# Shaping a nanobody interface against an Acinetobacter NlpC/P60 protein

The starting design is a nanobody that lays its three binding loops across a largely hydrophobic surface of an NlpC/P60 domain-containing protein from Acinetobacter. All structures and effects on binding described here are computed predictions, not laboratory measurements.

Target sequence: MSEFNLQLLSLFEKHYDVQNYHCVHFVIDAAKYLFNKDYSKNFIGLTASLNDAIQTSRKTVIRNKHIKEPKNGCIVLMTSLTGSNHVGLFYGRKVLHLSETGTQYLSINCLKQFYTRFRYYEPLAHL

Starting nanobody: QVQLVESGGGLVQPGGSLRLSCAASGFTDDIVAMYWVRQAPGKGPEWLSHMVVFTGITKYTDSVKGRFTISRDNAKNTLYLQMNSLKPDDTAVYYCVALDLYGRPTEYWGQGTQVTVSS

In silico complex, binder last:
Amino acid sequence: MSEFNLQLLSLFEKHYDVQNYHCVHFVIDAAKYLFNKDYSKNFIGLTASLNDAIQTSRKTVIRNKHIKEPKNGCIVLMTSLTGSNHVGLFYGRKVLHLSETGTQYLSINCLKQFYTRFRYYEPLAHL
Amino acid sequence: QVQLVESGGGLVQPGGSLRLSCAASGFTDDIVAMYWVRQAPGKGPEWLSHMVVFTGITKYTDSVKGRFTISRDNAKNTLYLQMNSLKPDDTAVYYCVALDLYGRPTEYWGQGTQVTVSS
């Protein structure tokens, strides 16, 4: 249906809204459209606040395998210079994520200008 | 810069088949999806099918599911739309579109190819 195709286009034009649509919502939607995967349960404990969502990421450890190198479809947890946590989706050779300035698709090397710590999680399929 | 050129359109009888091609040049690693859109006279654009470039995952709108098949030849950098069991309602200009995520999300459109289904 044309609305489905418009939803794919609109996914990459989403605006960051800490209460209604932030980086976690974007990763869930992107994984659905790019990988046919439902990552919603891999972020159990999510709240309206981005800080609360990141701080509950320890509850997601039992639902995700920590990996040393990024792989397509993995969740990328990125920590900024100020200590704020953000998540992205590794697709191709770059990280797809939603920031306050919009959708970004940047390499890990490029992202190291803005983030000091990177962790990679392979979502467990049984969640 | 990405350039897209469609071909393979034409006049065909109801029940017939056509294969559309979309030759891409300037394709980059930042192209995440390619898709087919058609526009019939007096109607707005209709998204038919897309393919996620890296994973190969395909999706179809209900009106063409089972009749149309999207495919891609990576070696030739060419997207295809195999159209079977064509109906007069399939008469439209067909566009190939590529979604580029470098910087801001951007769509590159081809010039289109006319498909006419009539007796």
């Amino acid at each position: 249906m044309s609305e489905f195709n418009l939803q794919l286009l609109s996914l990459f034009e989403k605006h960051y809204d800490v209460q209604n649509y932030h980086c976690v919502h974007f990763v869930i939607d992107a994984a659905k459209y790019l990988f046919n995967k439902d990552y919603s349960k891999n972020f159990i404990g999510l709240t309206a606040s981005l800080n609360d969502a990141i701080q509950t990421s320890r509850k997601t450890v039992i639902r995700n395998k920590h990996i040393k190198e990024p792989k397509n479809g993995c969740i990328v947890l990125m920590t900024s210079l100020t200590g704020s946590n953000h998540v992205g989706l590794f697709y191709g050779r770059k990280v797809l994520h939603l920031s306050e300035t919009g959708t970004q698709y940047l390499s890990i090397n490029c992202l190291k200008q803005f983030y000091t710590r990177f962790r990679y999680y392979e979502p467990l399929a049984h969640l | 810069q990405v350039q897209l050129v469609e071909s393979g359109g034409g006049l065909v009888q109801p029940g017939g088949s056509l294969r559309l091609s979309c030759a891409a040049s300037g394709f980059t690693d930042d192209i995440v999806a390619m898709y087919w859109v058609r526009q019939a006279p007096g109607k707005g654009p209709e998204w038919l099918s897309h393919m996620v470039v890296f994973t190969g995952i395909t999706k179809y709108t209900d009106s063409v599911k089972g009749r149309f098949t999207i495919s891609r030849d990576n070696a030739k950098n060419t997207l295809y739309l195999q159209m079977n069991s064509l109906k007069p309602d399939d008469t439209a200009v067909y566009y190939c579109v590529a979604l580029d995520l470098y910087g801001r999300p951007t769509e590159y459109w081809g010039q289109g190819t006319q498909v006419t289904v009539s007796s």

Numbering runs sequentially along each chain, without an antibody scheme. In CDR1, Asp30 forms a salt bridge with target Lys94, and Val32 lies against target Tyr91. CDR2 spans target Phe4, Leu34, Phe35 and Tyr91, while Leu99, Leu101 and Pro105 of CDR3 gather around target Phe12. Each design is compared with its parent, the best design so far.

## 1. Position 105

With asparagine in place of Pro105, the design ranks worse. The proline rests on target Phe12, and the variant cannot be placed reliably. A polar, more flexible residue probably suits that aromatic neighbour less well.

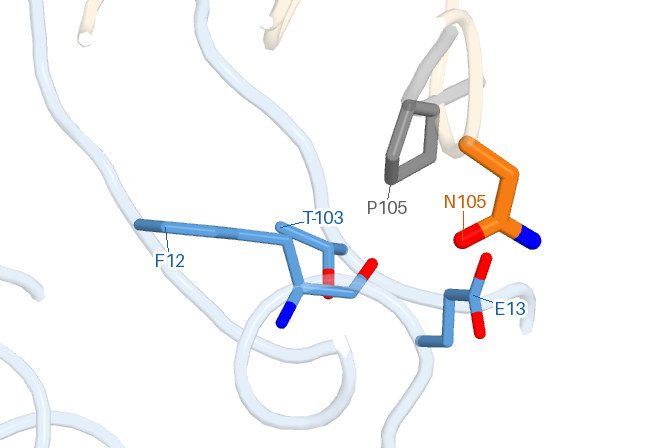
Asparagine in place of Pro105, overlaid on the parent's pose, with the old side chain gray, the new one orange, and target Phe12, Glu13 and Thr103 blue. Dashes in these pictures mark polar contacts in a single prediction; the text counts only contacts that most of the models share.

## 2. Positions 35, 101 and 105

Arginine in place of Tyr35, phenylalanine in place of Leu101 and alanine in place of Pro105 are together expected to hurt. Binder Leu101 and Pro105 both touch target Phe12, so that packing may suffer, but no dependable pose confirms it.

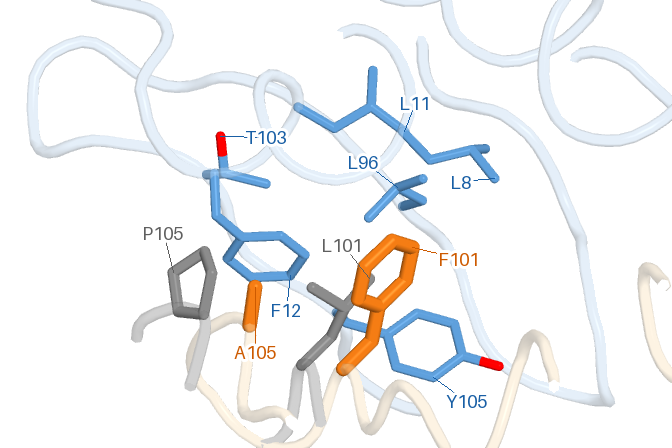
Phenylalanine in place of Leu101 and alanine in place of Pro105, near target Phe12 and Tyr105.

## 3. Positions 30, 32, 35 and 54

This design puts proline in place of Asp30, alanine in place of Val32, arginine in place of Tyr35 and valine in place of Phe54, and comes out behind in the prediction. It removes the charge facing target Lys94 and shrinks the side chains on target Tyr91. Either could matter, though the resulting pose is uncertain.

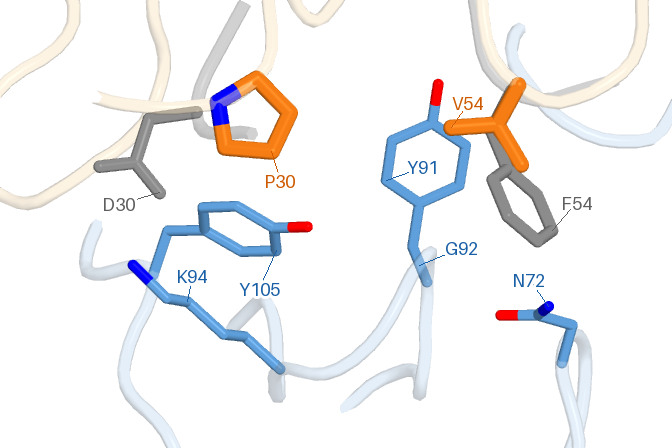
Valine in place of Phe54 and proline in place of Asp30, overlaid on the parent's pose beside target Tyr91 and Lys94.

## 4. Position 30

Leucine in place of Asp30 is predicted to destabilize the complex. Its contacts are unresolved, but leucine cannot pair with target Lys94 as aspartate does, which suggests that the negative charge matters.

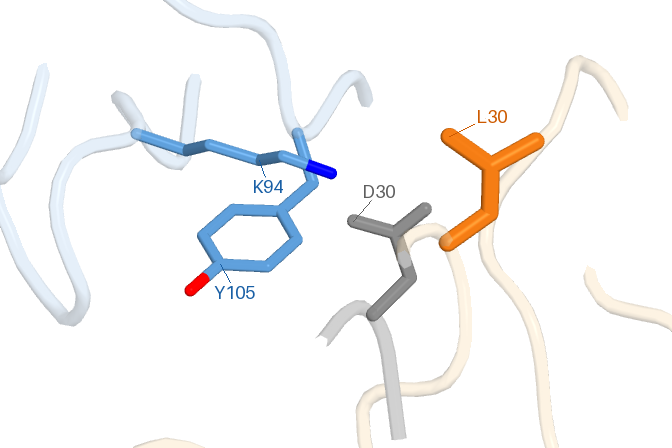
Leucine in place of Asp30, with target Lys94 and Tyr105.

## 5. Position 104

Valine in place of Arg104 ranks worse. The arginine has no consistent partner on the target and the variant has no reliable pose, so contacts do not explain the result.

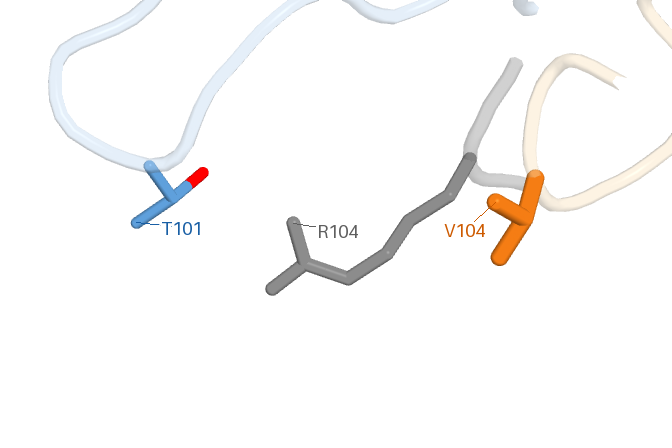
Valine in place of Arg104, with target Thr101.

## 6. Positions 30, 53, 55 and 105

With tyrosine in place of Asp30, histidine in place of Val53, methionine in place of Thr55 and threonine in place of Pro105, the design ranks far worse. Its placement is unclear. Plausible costs include the salt bridge to target Lys94, the hydrogen bond from binder Thr55 to the backbone of target Leu34, and packing against target Phe12.

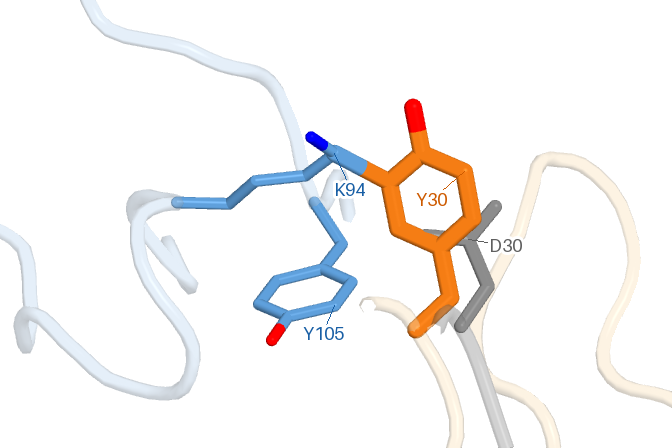
Tyrosine in place of Asp30, with target Lys94 and Tyr105.

## 7. Positions 30, 101 and 107

Threonine in place of Asp30, phenylalanine in place of Leu101 and arginine in place of Glu107 come out behind in the prediction. The original residues meet target Lys94, Phe12 and Leu9, respectively. Losing the salt bridge may again contribute, but the new contacts cannot be established.

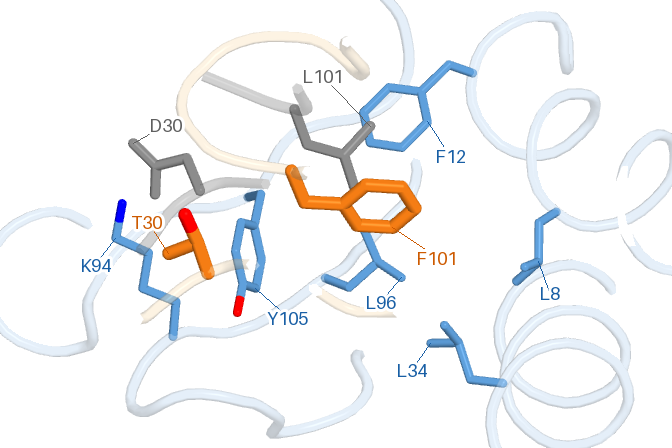
Phenylalanine in place of Leu101 and threonine in place of Asp30, near target Phe12, Lys94 and Tyr105.

## 8. Positions 52, 55 and 107

Proline in place of Val52, serine in place of Thr55 and leucine in place of Glu107 rank better, and this design becomes the parent. The mutated residues give up contacts with target Leu34, Phe35 and Leu9, but Ser55 makes a backbone hydrogen bond to target Tyr91. Binder Ile57 also gains a main-chain hydrogen bond with target Leu34, and binder Lys59 bonds to target Gln7. CDR2 may therefore sit more favorably, although no single mutation can be credited.

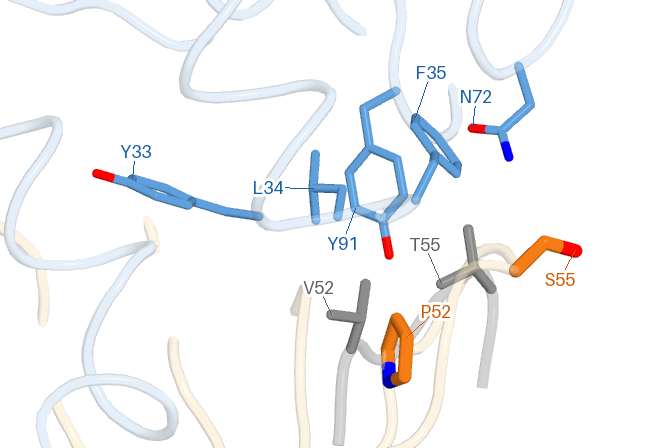
Serine in place of Thr55 and proline in place of Val52, near target Leu34, Phe35 and Tyr91.

## 9. Positions 35, 99 and 101

Methionine in place of Tyr35, serine in place of Leu99 and valine in place of Leu101 are expected to hurt greatly. The parent's leucines cover target Leu8, Leu9, Phe12 and Tyr105. Shorter or polar replacements probably cover this patch poorly, though no trustworthy pose emerges.

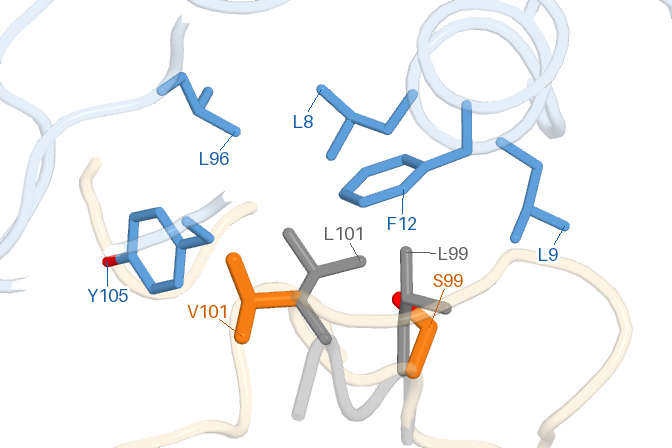
Valine in place of Leu101 and serine in place of Leu99, overlaid on the parent's pose beside target Leu8, Leu9 and Phe12.

## 10. Positions 31, 32, 33 and 57

Together, valine in place of Ile31, isoleucine in place of Val32, valine in place of Ala33 and tyrosine in place of Ile57 are predicted to stabilize the complex, and all are carried forward. Ile32 now reaches target Phe12, and Val33 settles against target Leu8. Tyr57 keeps the packing on target Phe35 and Asn36, while Val31 stays off the interface. Fuller hydrophobic packing appears to outweigh the hydrogen bonds lost at binder positions 57 and 59.

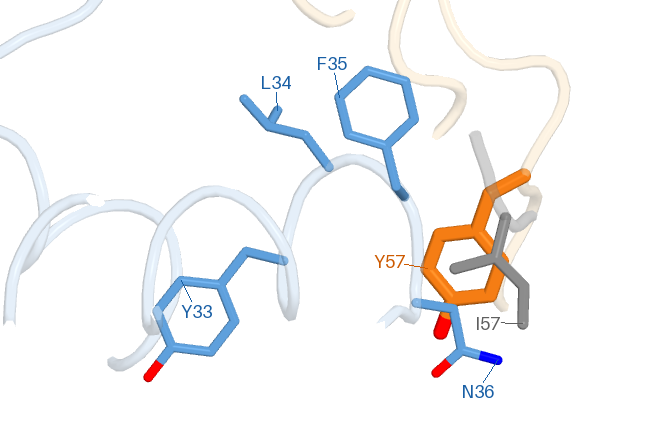
Tyrosine in place of Ile57, with target Leu34, Phe35 and Asn36.

## 11. Positions 53, 57 and 105

A design with tyrosine in place of Val53, serine in place of Tyr57 and phenylalanine in place of Pro105 falls far behind in the prediction. Its geometry is uncertain, but it may uncover target Phe35 while crowding target Tyr91 and Phe12.

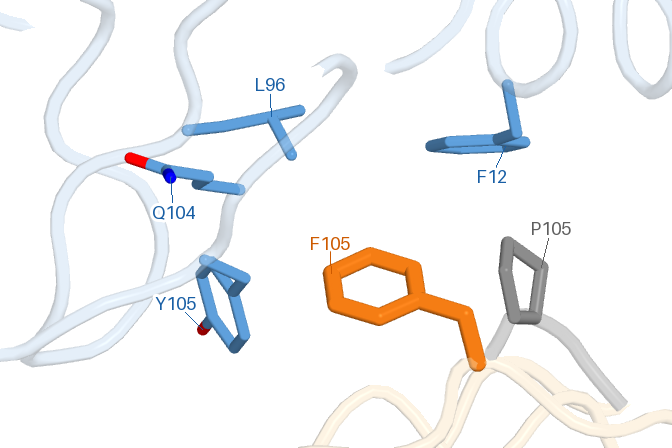
Phenylalanine in place of Pro105, overlaid on the parent's pose beside target Phe12 and Tyr105.

## 12. Position 50

Valine in place of His50 comes out ahead in the prediction and is kept. It retains the histidine's contact with target Phe4 and adds target Met1, which binder Lys59 and Thr61 now also touch. Binder Tyr35 gains a hydrogen bond to target Asn5. The smaller, nonpolar side chain seemingly lets the target's N-terminus settle closer.

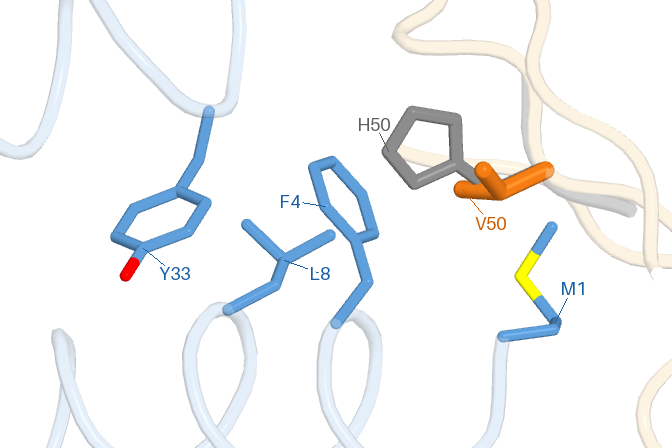
Valine in place of His50, with target Met1, Phe4 and Leu8.

## 13. Positions 29, 54, 55 and 57

Glutamate in place of Asp29, isoleucine in place of Phe54, arginine in place of Ser55 and phenylalanine in place of Tyr57 rank far worse. Glu29 preserves a salt bridge with target Arg93, and Phe57 gains a backbone bond to target Leu34. However, position 55 loses the hydrogen bond it makes to that leucine in this parent, and positions 53 and 54 lose their backbone bonds to target Tyr91. A disturbed CDR2 is the likely cost.

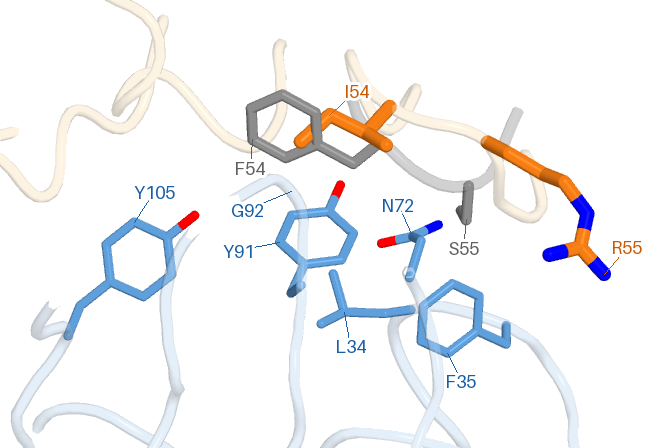
Isoleucine in place of Phe54 and arginine in place of Ser55, near target Phe35, Asn72 and Tyr91.

## 14. Positions 59, 99 and 101

Arginine in place of Lys59, isoleucine in place of Leu99 and threonine in place of Leu101 are predicted to destabilize the complex. These positions lose contact with target Met1, Phe12 and Tyr105, respectively. A new hydrogen bond from Arg59 to the backbone of target Tyr33 apparently fails to compensate.

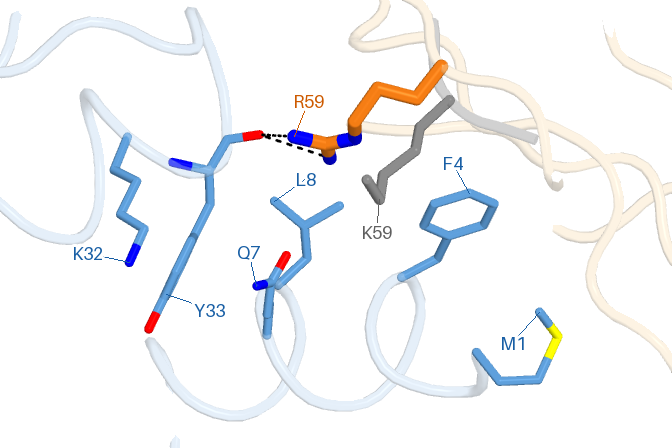
Arginine in place of Lys59, with target Met1, Phe4 and Tyr33.

## 15. Position 52

Isoleucine in place of Pro52 is expected to hurt substantially. It keeps the proline's current contact with target Leu34 and adds target Tyr91, yet binder Phe54 loses its backbone bond to target Asn72. Proline's value may lie in shaping the loop.

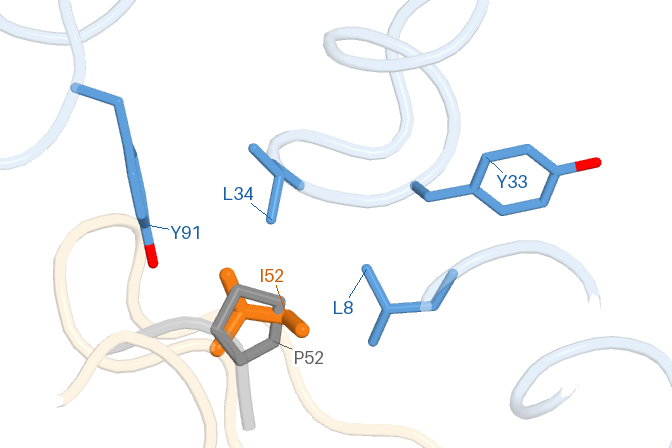
Isoleucine in place of Pro52, with target Leu34 and Tyr91.

## 16. Position 54

With threonine in place of Phe54, the design ranks far worse. The contacts do not explain this, since threonine keeps them all and adds a hydrogen bond to target Asn72. Possibly the broad aromatic ring covers target Tyr91 and Gly92 more fully.

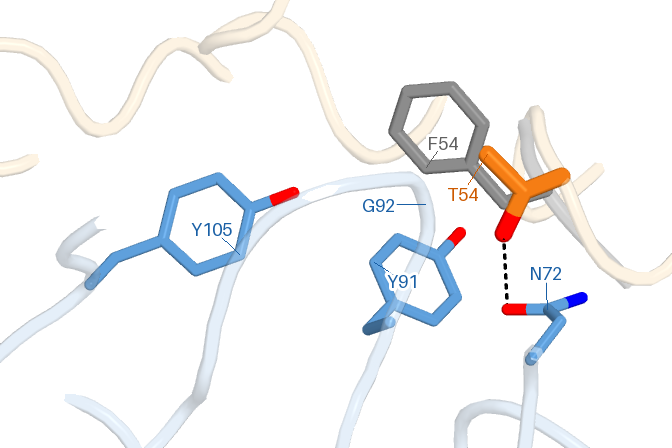
Threonine in place of Phe54, with target Asn72, Tyr91 and Gly92.

## 17. Position 55

Valine in place of Ser55 comes out far behind in the prediction. It still touches target Phe35 but has no hydroxyl for the backbone of target Leu34. Binder Ile32, Tyr35 and Val50 also lose contacts, suggesting that this hydrogen bond helps seat the whole nanobody.

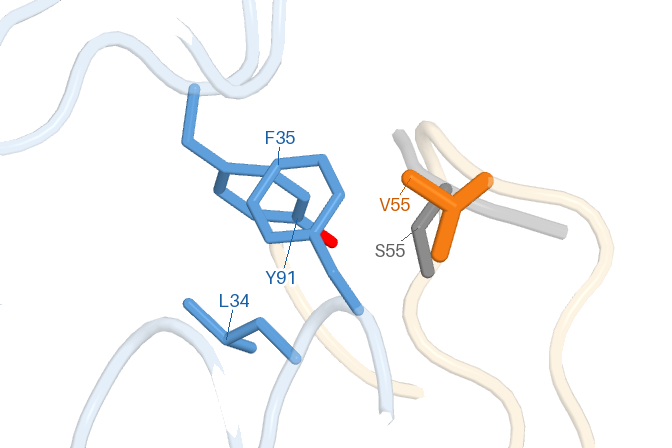
Valine in place of Ser55, with target Leu34, Phe35 and Tyr91.

## What the target asks of a binder

Design 12 is the best overall and ranks far better than the start. It combines the mutations of designs 8, 10 and 12.

Final nanobody: QVQLVESGGGLVQPGGSLRLSCAASGFTDDVIVMYWVRQAPGKGPEWLSVMPVFSGYTKYTDSVKGRFTISRDNAKNTLYLQMNSLKPDDTAVYYCVALDLYGRPTLYWGQGTQVTVSS

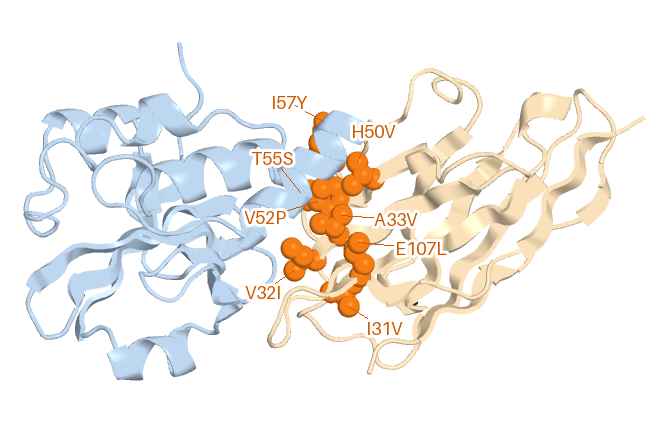
The final complex, with the target pale blue, the binder pale orange and side chains that differ from the start as orange spheres.

The predictions favor close hydrophobic cover of target Leu8, Leu9, Phe12 and Tyr105, supplied by binder Ile32, Val33, Leu99, Leu101 and Pro105. They also favor a compact nonpolar residue at binder position 50, beside target Met1 and Phe4, and an acidic one at position 30, opposite target Lys94.

In CDR2, single mutations point to proline at 52, an aromatic ring at 54 and a small hydroxyl-bearing side chain at 55, which together fit against target Leu34, Phe35 and Tyr91. The predictions disfavor removing these features, neutralizing binder Asp30 or replacing binder Pro105 or Arg104. Shortening the CDR3 leucines at 99 and 101 also fares poorly, although that evidence comes only from combined mutations. An extra contact is no assurance of stronger predicted binding when it costs loop shape or nonpolar cover.